Side-chain changes in a minibinder against a bacterial lysozyme

A tyrosine on a strand of the target, a bacterial lysozyme, lay among several nonpolar side chains of a 77-residue minibinder, with exposed target backbone offering hydrogen bonds nearby. All structures and outcomes described here were predicted by a model, and none was measured in an experiment.

Target sequence: MKTNKAGIDLIKRWEGCVLTCYLCPANIPTIGVGTTKGLTRSDVGKKTITMAEAERLLKEDLARFEADVTRLVKVPVNENQFSAMVSLAYNIGTGAFSSSTLLRLVNAKDYAGAAKQFDRWNKGGGKVLKGLVNRRNDEEALFRKPVAKAKA

Starting binder sequence: MSEEIKKDVEKIFDEVIEKLKDEKYKEIYKEFLKMLEKMPSEEAIKIIIRRFLKMFRKLLKEKGLKPFSNVDYSKYQ

Here is the predicted structure of the unmutated complex.
């Protein structure tokens, strides 16, 4: 299963996008929505990409998280539920996602209970961060969103 | 880049240097400022600062150290 358009747009909105290569504190060249693959230190401040290329790179970077969520979820989920979980795992890491009450409740088919668990990750450094609260609310809303009927 | 953002970056690195007791972050601070001046907008700079705050929070947690105390994180979310 792949992250749908709503999930891609949600991740882009909350991660933001930097179209010029920069160097993080760990000395890793980074561009776009958080892509590090294929960059060198000489790219910093010089290499630029378009928004379309940034989105393409994001979809490639999501493949690992999509595989992790697919492996960890043992029950049927719709594309909105899947995309919300990929967005969460992308932000908090697969490790935290794999040990979460959210995942346990999903695997018990308690989707309503799982939806309530998104707000467990609204802190940075022990403080509630408004940006994380708002992001978790968007992810919960996506998780709860019904899938439209398939067309004939 | 605004003087407010420069002051916030200084505060971030002052706390990182103090908590990690590692002088290499003085040079990293200087290089970080030079890099931010090459970014195309203040919006891009704020995104980078938010990502740096996230990485430093993770590093402090991994070392069992207390979280940041001196920067208003909400302005970079």

Each mutant was compared with the parent sequence, meaning the best design up to that point. Residues belong to the binder unless marked as the target's.

The first mutant changed isoleucine 47 to lysine and arginine 57 to leucine, and was predicted to be strongly deleterious. In helix 3, Ile47 had rested against target Gly16 and Val18, and Arg57 against target Gly124. The mutant could not be placed reliably. A charge may have suited the nonpolar valine poorly, though either change could have been responsible.

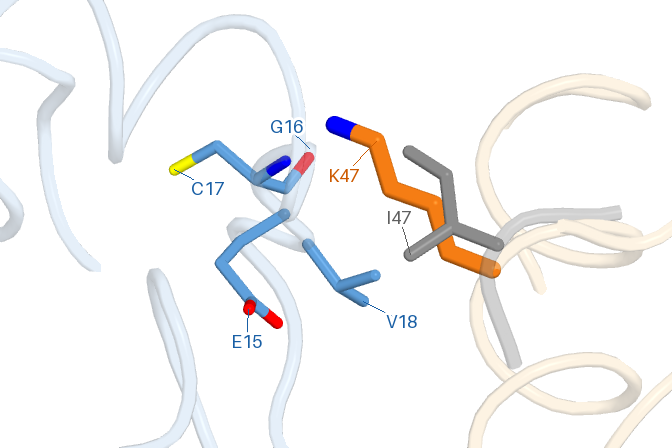
Isoleucine 47 to lysine, overlaid on the parent pose near target Gly16 and Val18, with the old side chain gray, the new one orange and target residues blue. Dashes in these pictures mark polar contacts in a single prediction; some don't hold up in repeat predictions, and the text doesn't count them.

With methionine 35 to tyrosine and lysine 38 to threonine, predicted affinity fell sharply. These helix 2 residues had touched target Tyr22 and Gly45, respectively. No dependable pose remained to show which mattered more.

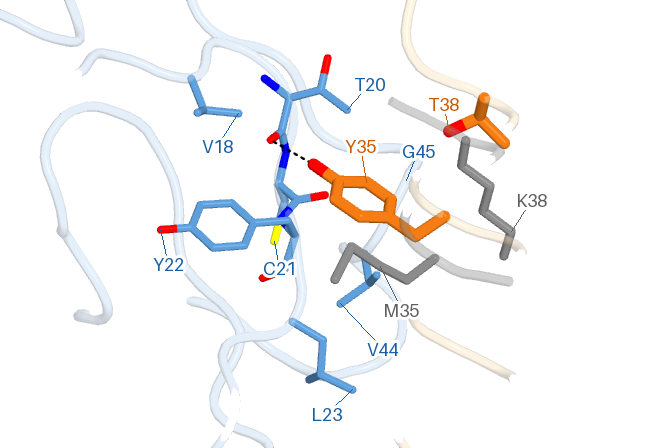
Methionine 35 to tyrosine and lysine 38 to threonine, near target Tyr22, Val44 and Gly45.

Changing arginine 50 to leucine and serine 69 to glutamine was predicted to diminish binding. Arg50, in helix 3, had hydrogen-bonded to the backbone of target Trp14 and Glu15, which a leucine side chain cannot do. Loop residue Ser69 had only grazed target Lys127. Neither replacement held a contact, and the arginine seemed the likelier loss.

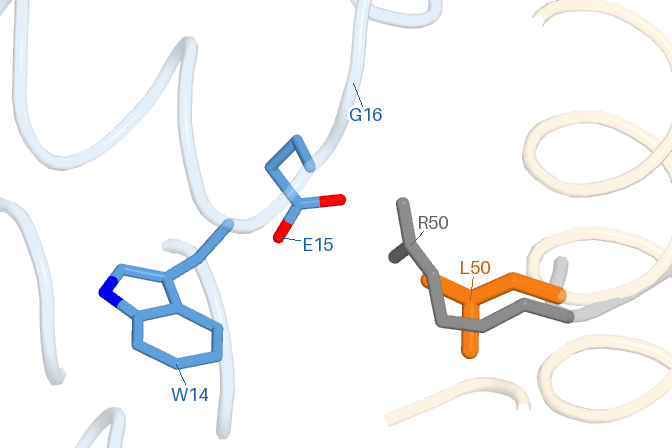
Arginine 50 to leucine, beside target Trp14 and Glu15.

Phenylalanine 32 to glutamine was predicted to boost binding greatly. The phenylalanine, in helix 2, had made no lasting contact, whereas Gln32 hydrogen-bonded to target Asn27 and the backbone of target Leu23 and Cys24. An amide both donates and accepts hydrogen bonds, which probably suited this strand. The mutant became the parent sequence.

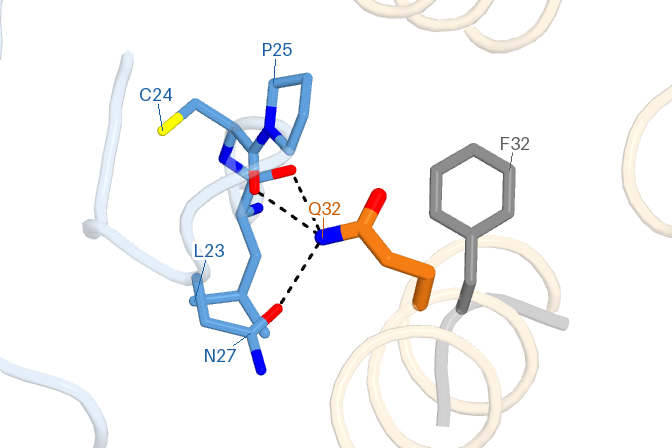
Phenylalanine 32 to glutamine, with target Leu23, Cys24 and Asn27.

The calculation disfavored glutamine 32 to phenylalanine combined with isoleucine 47 to alanine. The glutamine's hydrogen bonds vanished, the small Ala47 no longer reached target Val18, and the binder shifted. Undoing the previous gain could have explained the decline, leaving the alanine's own effect uncertain.

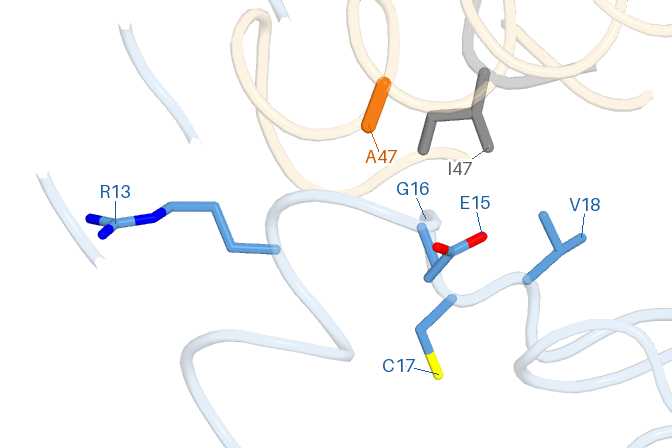
Isoleucine 47 to alanine, near target Gly16 and Val18.

Phenylalanine 52 to tryptophan was predicted to be neutral and was not kept. Either ring lay against target Pro25 from helix 3, so the larger one apparently added little.

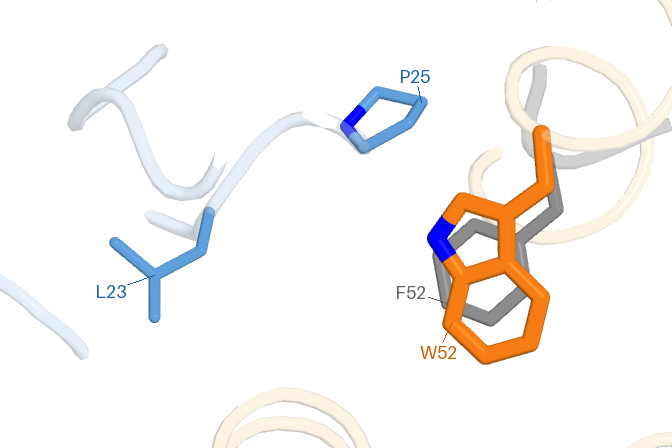
Phenylalanine 52 to tryptophan, beside target Leu23 and Pro25.

Arginine 50 to valine was far inferior by the score. Valine could not replace the hydrogen bonds to the backbone of target Trp14 and Glu15, and the model found no convincing placement. This lone change implicated position 50 directly, probably because arginine combines reach with hydrogen-bond donors.

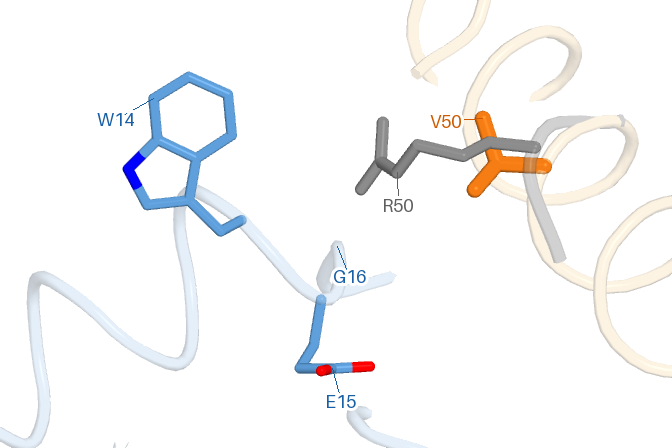
Arginine 50 to valine, with target Trp14 and Glu15.

Pairing isoleucine 47 to glutamate with arginine 50 to glycine was predicted to be highly deleterious. A charge replaced the nonpolar partner of target Val18, the arginine's bonding groups were gone, and the pose became uncertain. Glycine also tends to destabilize helices, but losing Arg50 may have sufficed.

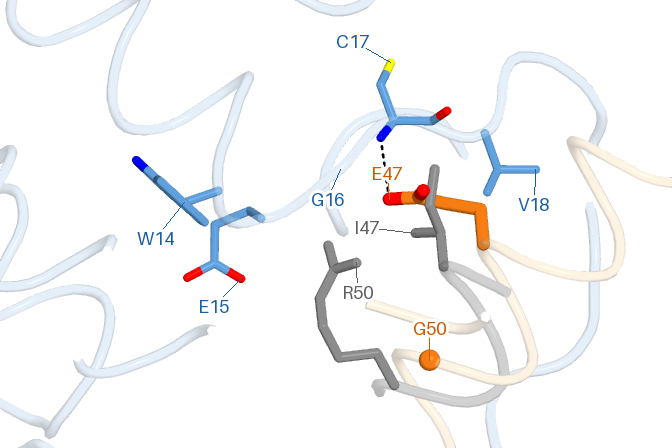
Isoleucine 47 to glutamate and arginine 50 to glycine, near target Trp14, Glu15 and Val18.

After glutamate 31 to glutamine and lysine 54 to tyrosine, predicted affinity fell. In helix 2, Gln31 traded a salt bridge with target Arg41 for hydrogen bonds to target Asn27 and Arg41. In helix 3, Tyr54 lost the lysine's hydrogen bond to the backbone of target Asn91. Either charged group may have been missed.

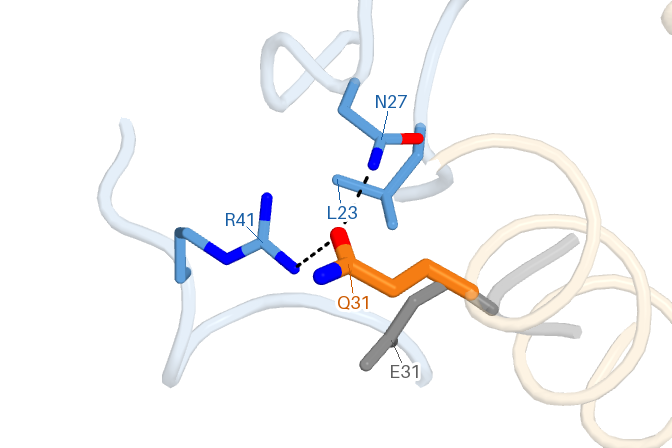
Glutamate 31 to glutamine, beside target Asn27 and Arg41.

Arginine 51 to lysine with lysine 58 to glutamate, both in helix 3, was predicted to be beneficial. Arg51 had hydrogen-bonded to target Tyr22 and the backbone of target Glu15, Gly16 and Gly32. Lys51 bonded to the backbone of target Glu15 and Val33 and leaned on target Tyr22, while position 58 held no contact before or after. The contacts did not readily explain the gain. Both changes were carried forward.

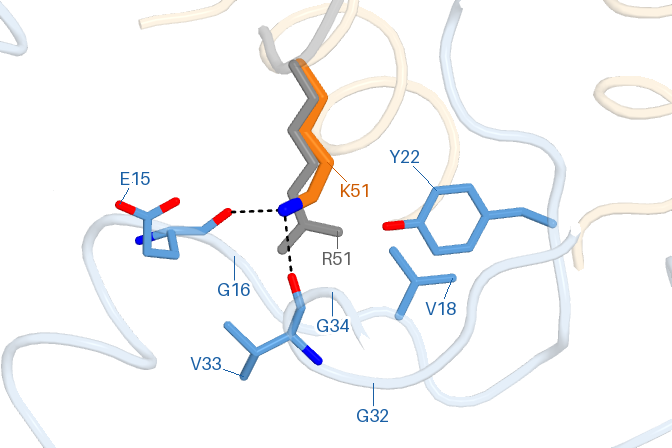
Arginine 51 to lysine, among target Glu15, Tyr22, Gly32 and Val33.

With arginine 57 to aspartate and tyrosine 73 to leucine, predicted affinity rose. Asp57 stayed against target Gly124 and added a hydrogen bond to the backbone of target Gly125. Loop residue Leu73 settled against target Gly124 and Leu129, where the parent's tyrosine had no stable contact. Elsewhere, Lys51 gained a salt bridge with target Glu15. A closer fit to the glycine-rich loop may have helped, and both changes entered the parent sequence.

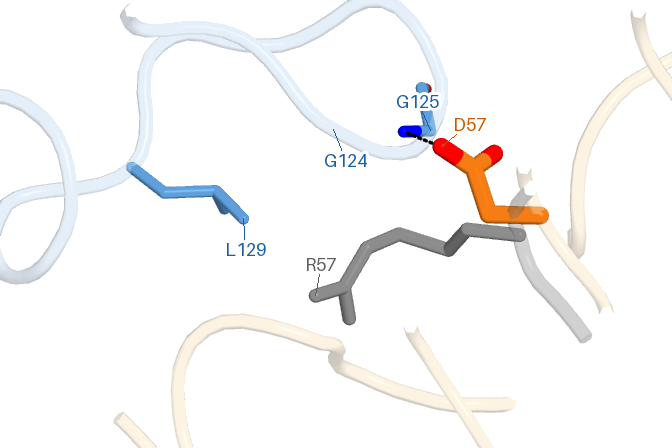
Arginine 57 to aspartate, with target Gly124, Gly125 and Leu129.

Methionine 35 to glutamine plus leucine 73 to tyrosine was inferior by the score. Gln35 gained a hydrogen bond to the backbone of target Leu23 but lost the methionine's contact with target Val44. Tyr73 still lay against target Gly124 and Leu129, so reduced nonpolar packing at position 35 was a plausible cause.

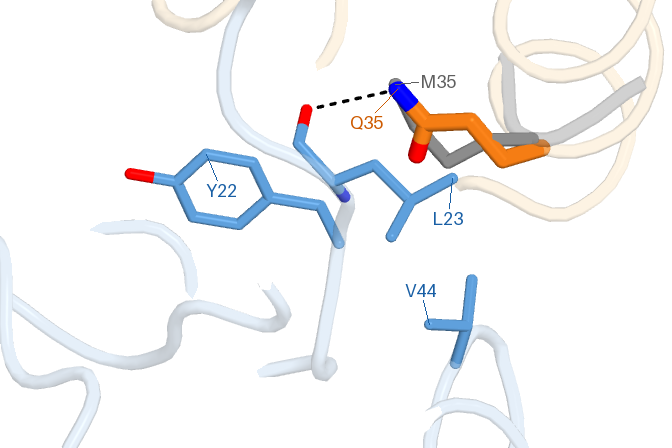
Methionine 35 to glutamine, near target Tyr22, Leu23 and Val44.

Changing proline 40 to serine and arginine 50 to histidine was predicted to diminish binding. Ser40 gave up the loop proline's contact with target Thr20. His50, apparently too short for the arginine's backbone hydrogen bonds, merely brushed target Trp14.

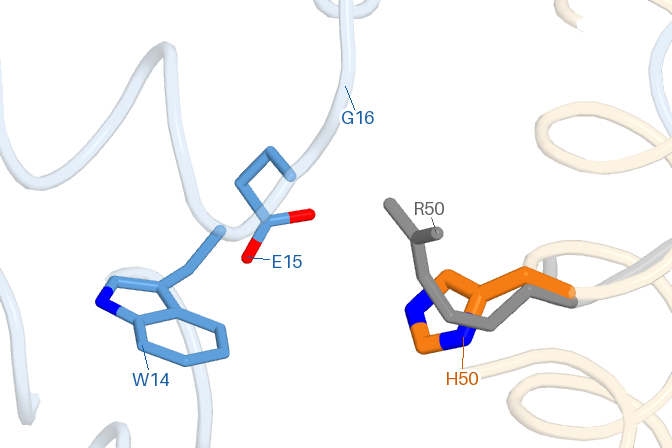
Arginine 50 to histidine, beside target Trp14 and Glu15.

Arginine 50 to phenylalanine with aspartate 57 to serine was strongly disfavored by the calculation. Phe50 scarcely reached target Trp14, and Ser57 only skimmed target Gly125. Both positions lost their hydrogen bonds to target backbone, which probably loosened helix 3 on the site.

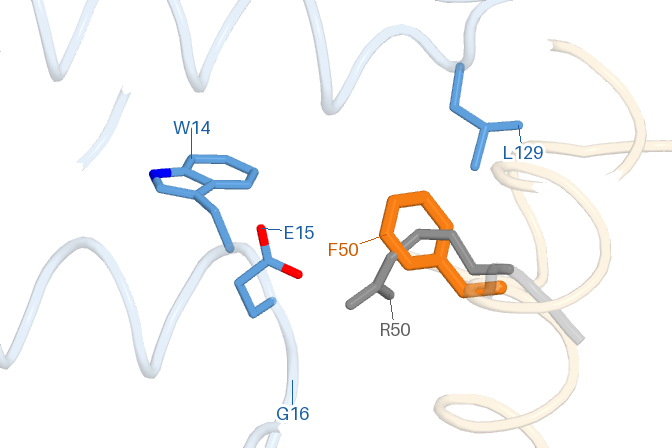
Arginine 50 to phenylalanine, with target Trp14, Glu15 and Leu129.

Methionine 55 to leucine left predicted affinity about level, and the parent sequence stood. Both side chains met target Pro25 from helix 3, suggesting that either nonpolar shape served.

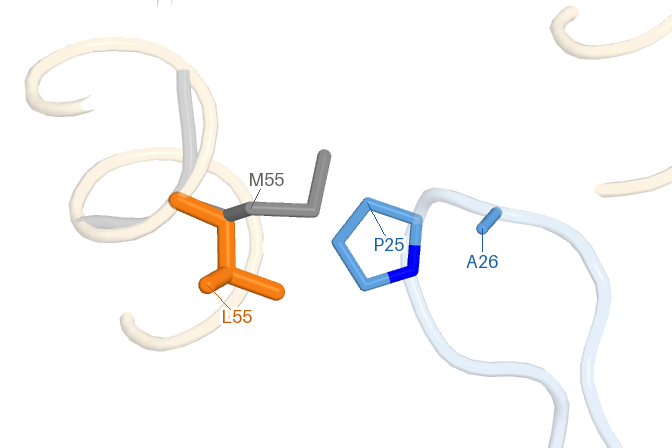
Methionine 55 to leucine, near target Pro25 and Ala26.

For lysine 51 to isoleucine with glutamate 58 to valine, predicted affinity fell steeply. Ile51 touched target Tyr22 but lacked the lysine's backbone hydrogen bonds and its salt bridge to target Glu15. The binder shifted, and position 58 moved from near target Asn91 to target Val44. Losing the positive charge at 51 was the likelier cause, though it was not tested alone.

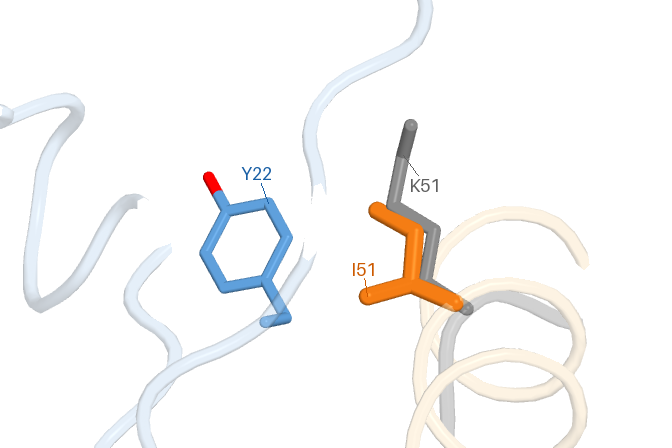
Lysine 51 to isoleucine beside target Tyr22, with the parent overlaid on the mutant's pose.

Phenylalanine 56 to tyrosine was neutral by the score and was not retained. This helix 3 ring eased away from target Pro25 at no evident cost, suggesting a minor contact.

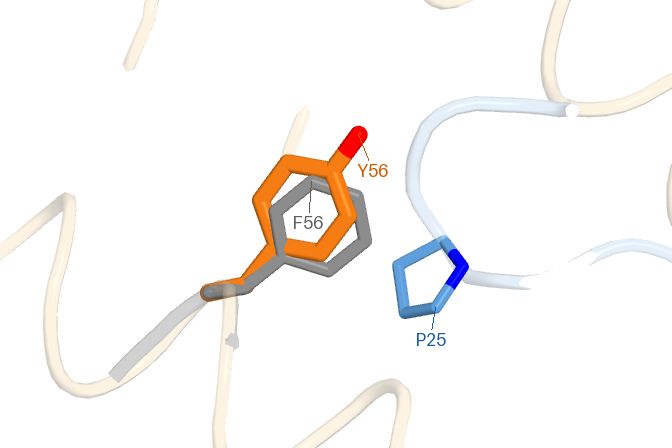
Phenylalanine 56 to tyrosine, next to target Pro25.

Methionine 35 to glutamate together with leucine 73 to isoleucine was predicted to be deleterious. The binder took a different pose, with Glu35 against target Met51 and Ile73 without a regular partner. The largely nonpolar patch of target Tyr22, Leu23 and Val44 may have accommodated a charge poorly.

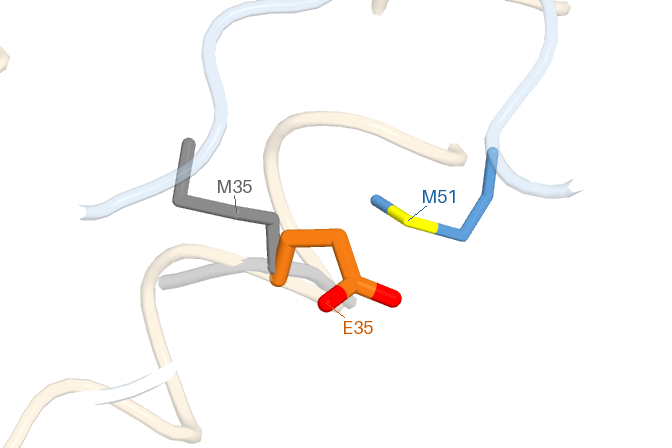
Methionine 35 to glutamate near target Met51, with the parent overlaid on the mutant's pose.

Lysine 38 to leucine was disfavored by the calculation. Lys38 had lain against target Gly45, whereas Leu38 grazed target Arg13 in a different pose. That modest original contact did not explain the rearrangement.

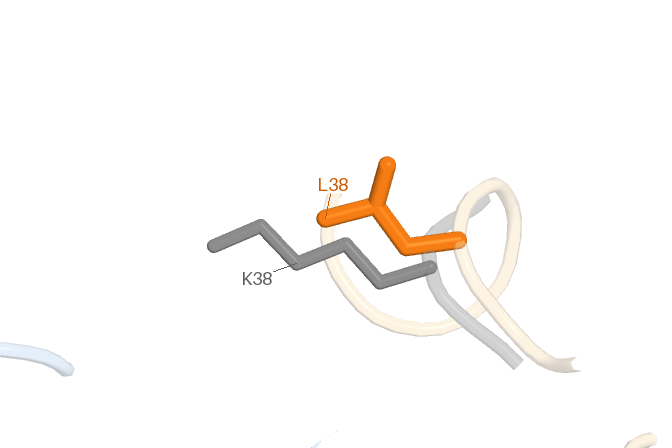
Lysine 38 to leucine, with the parent overlaid on the mutant's pose.

The best design overall carried Gln32, Lys51, Asp57, Glu58 and Leu73, and was far superior to the start by the score.

Final binder sequence: MSEEIKKDVEKIFDEVIEKLKDEKYKEIYKEQLKMLEKMPSEEAIKIIIRKFLKMFDELLKEKGLKPFSNVDLSKYQ

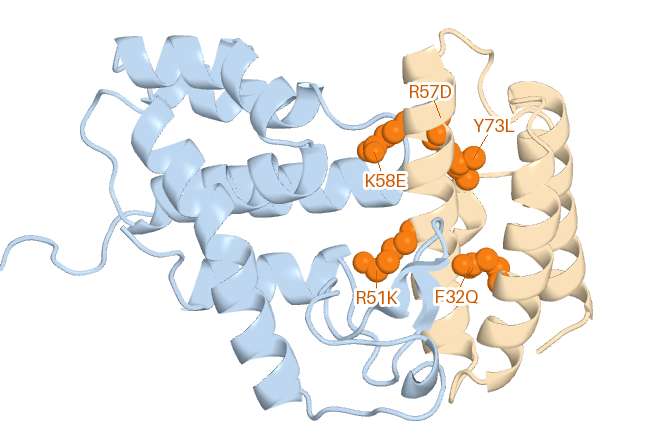
The final complex, with the target pale blue, the binder pale orange and side chains that differ from the start as orange spheres.

Against this target, the predictions favored side chains that hydrogen-bonded to exposed backbone. The clearest cases, each isolated by a single change, were Gln32 at target Leu23 and Cys24, and Arg50 at target Trp14 and Glu15. Paired changes lent weaker support to Lys51 by target Glu15, Asp57 and Leu73 along the glycine-rich loop, Glu31 opposite target Arg41, and Lys54 by target Asn91.

Around these polar contacts, the predictions favored nonpolar packing, with Met35 on target Tyr22, Leu23 and Val44, and Ile47 on target Val18. Positions 52, 55 and 56 tolerated conservative changes around target Pro25. The calculation disfavored replacing Arg50, returning position 32 to phenylalanine and placing leucine at 38, along with paired changes that removed the charge at 51 or introduced one at 35 or 47.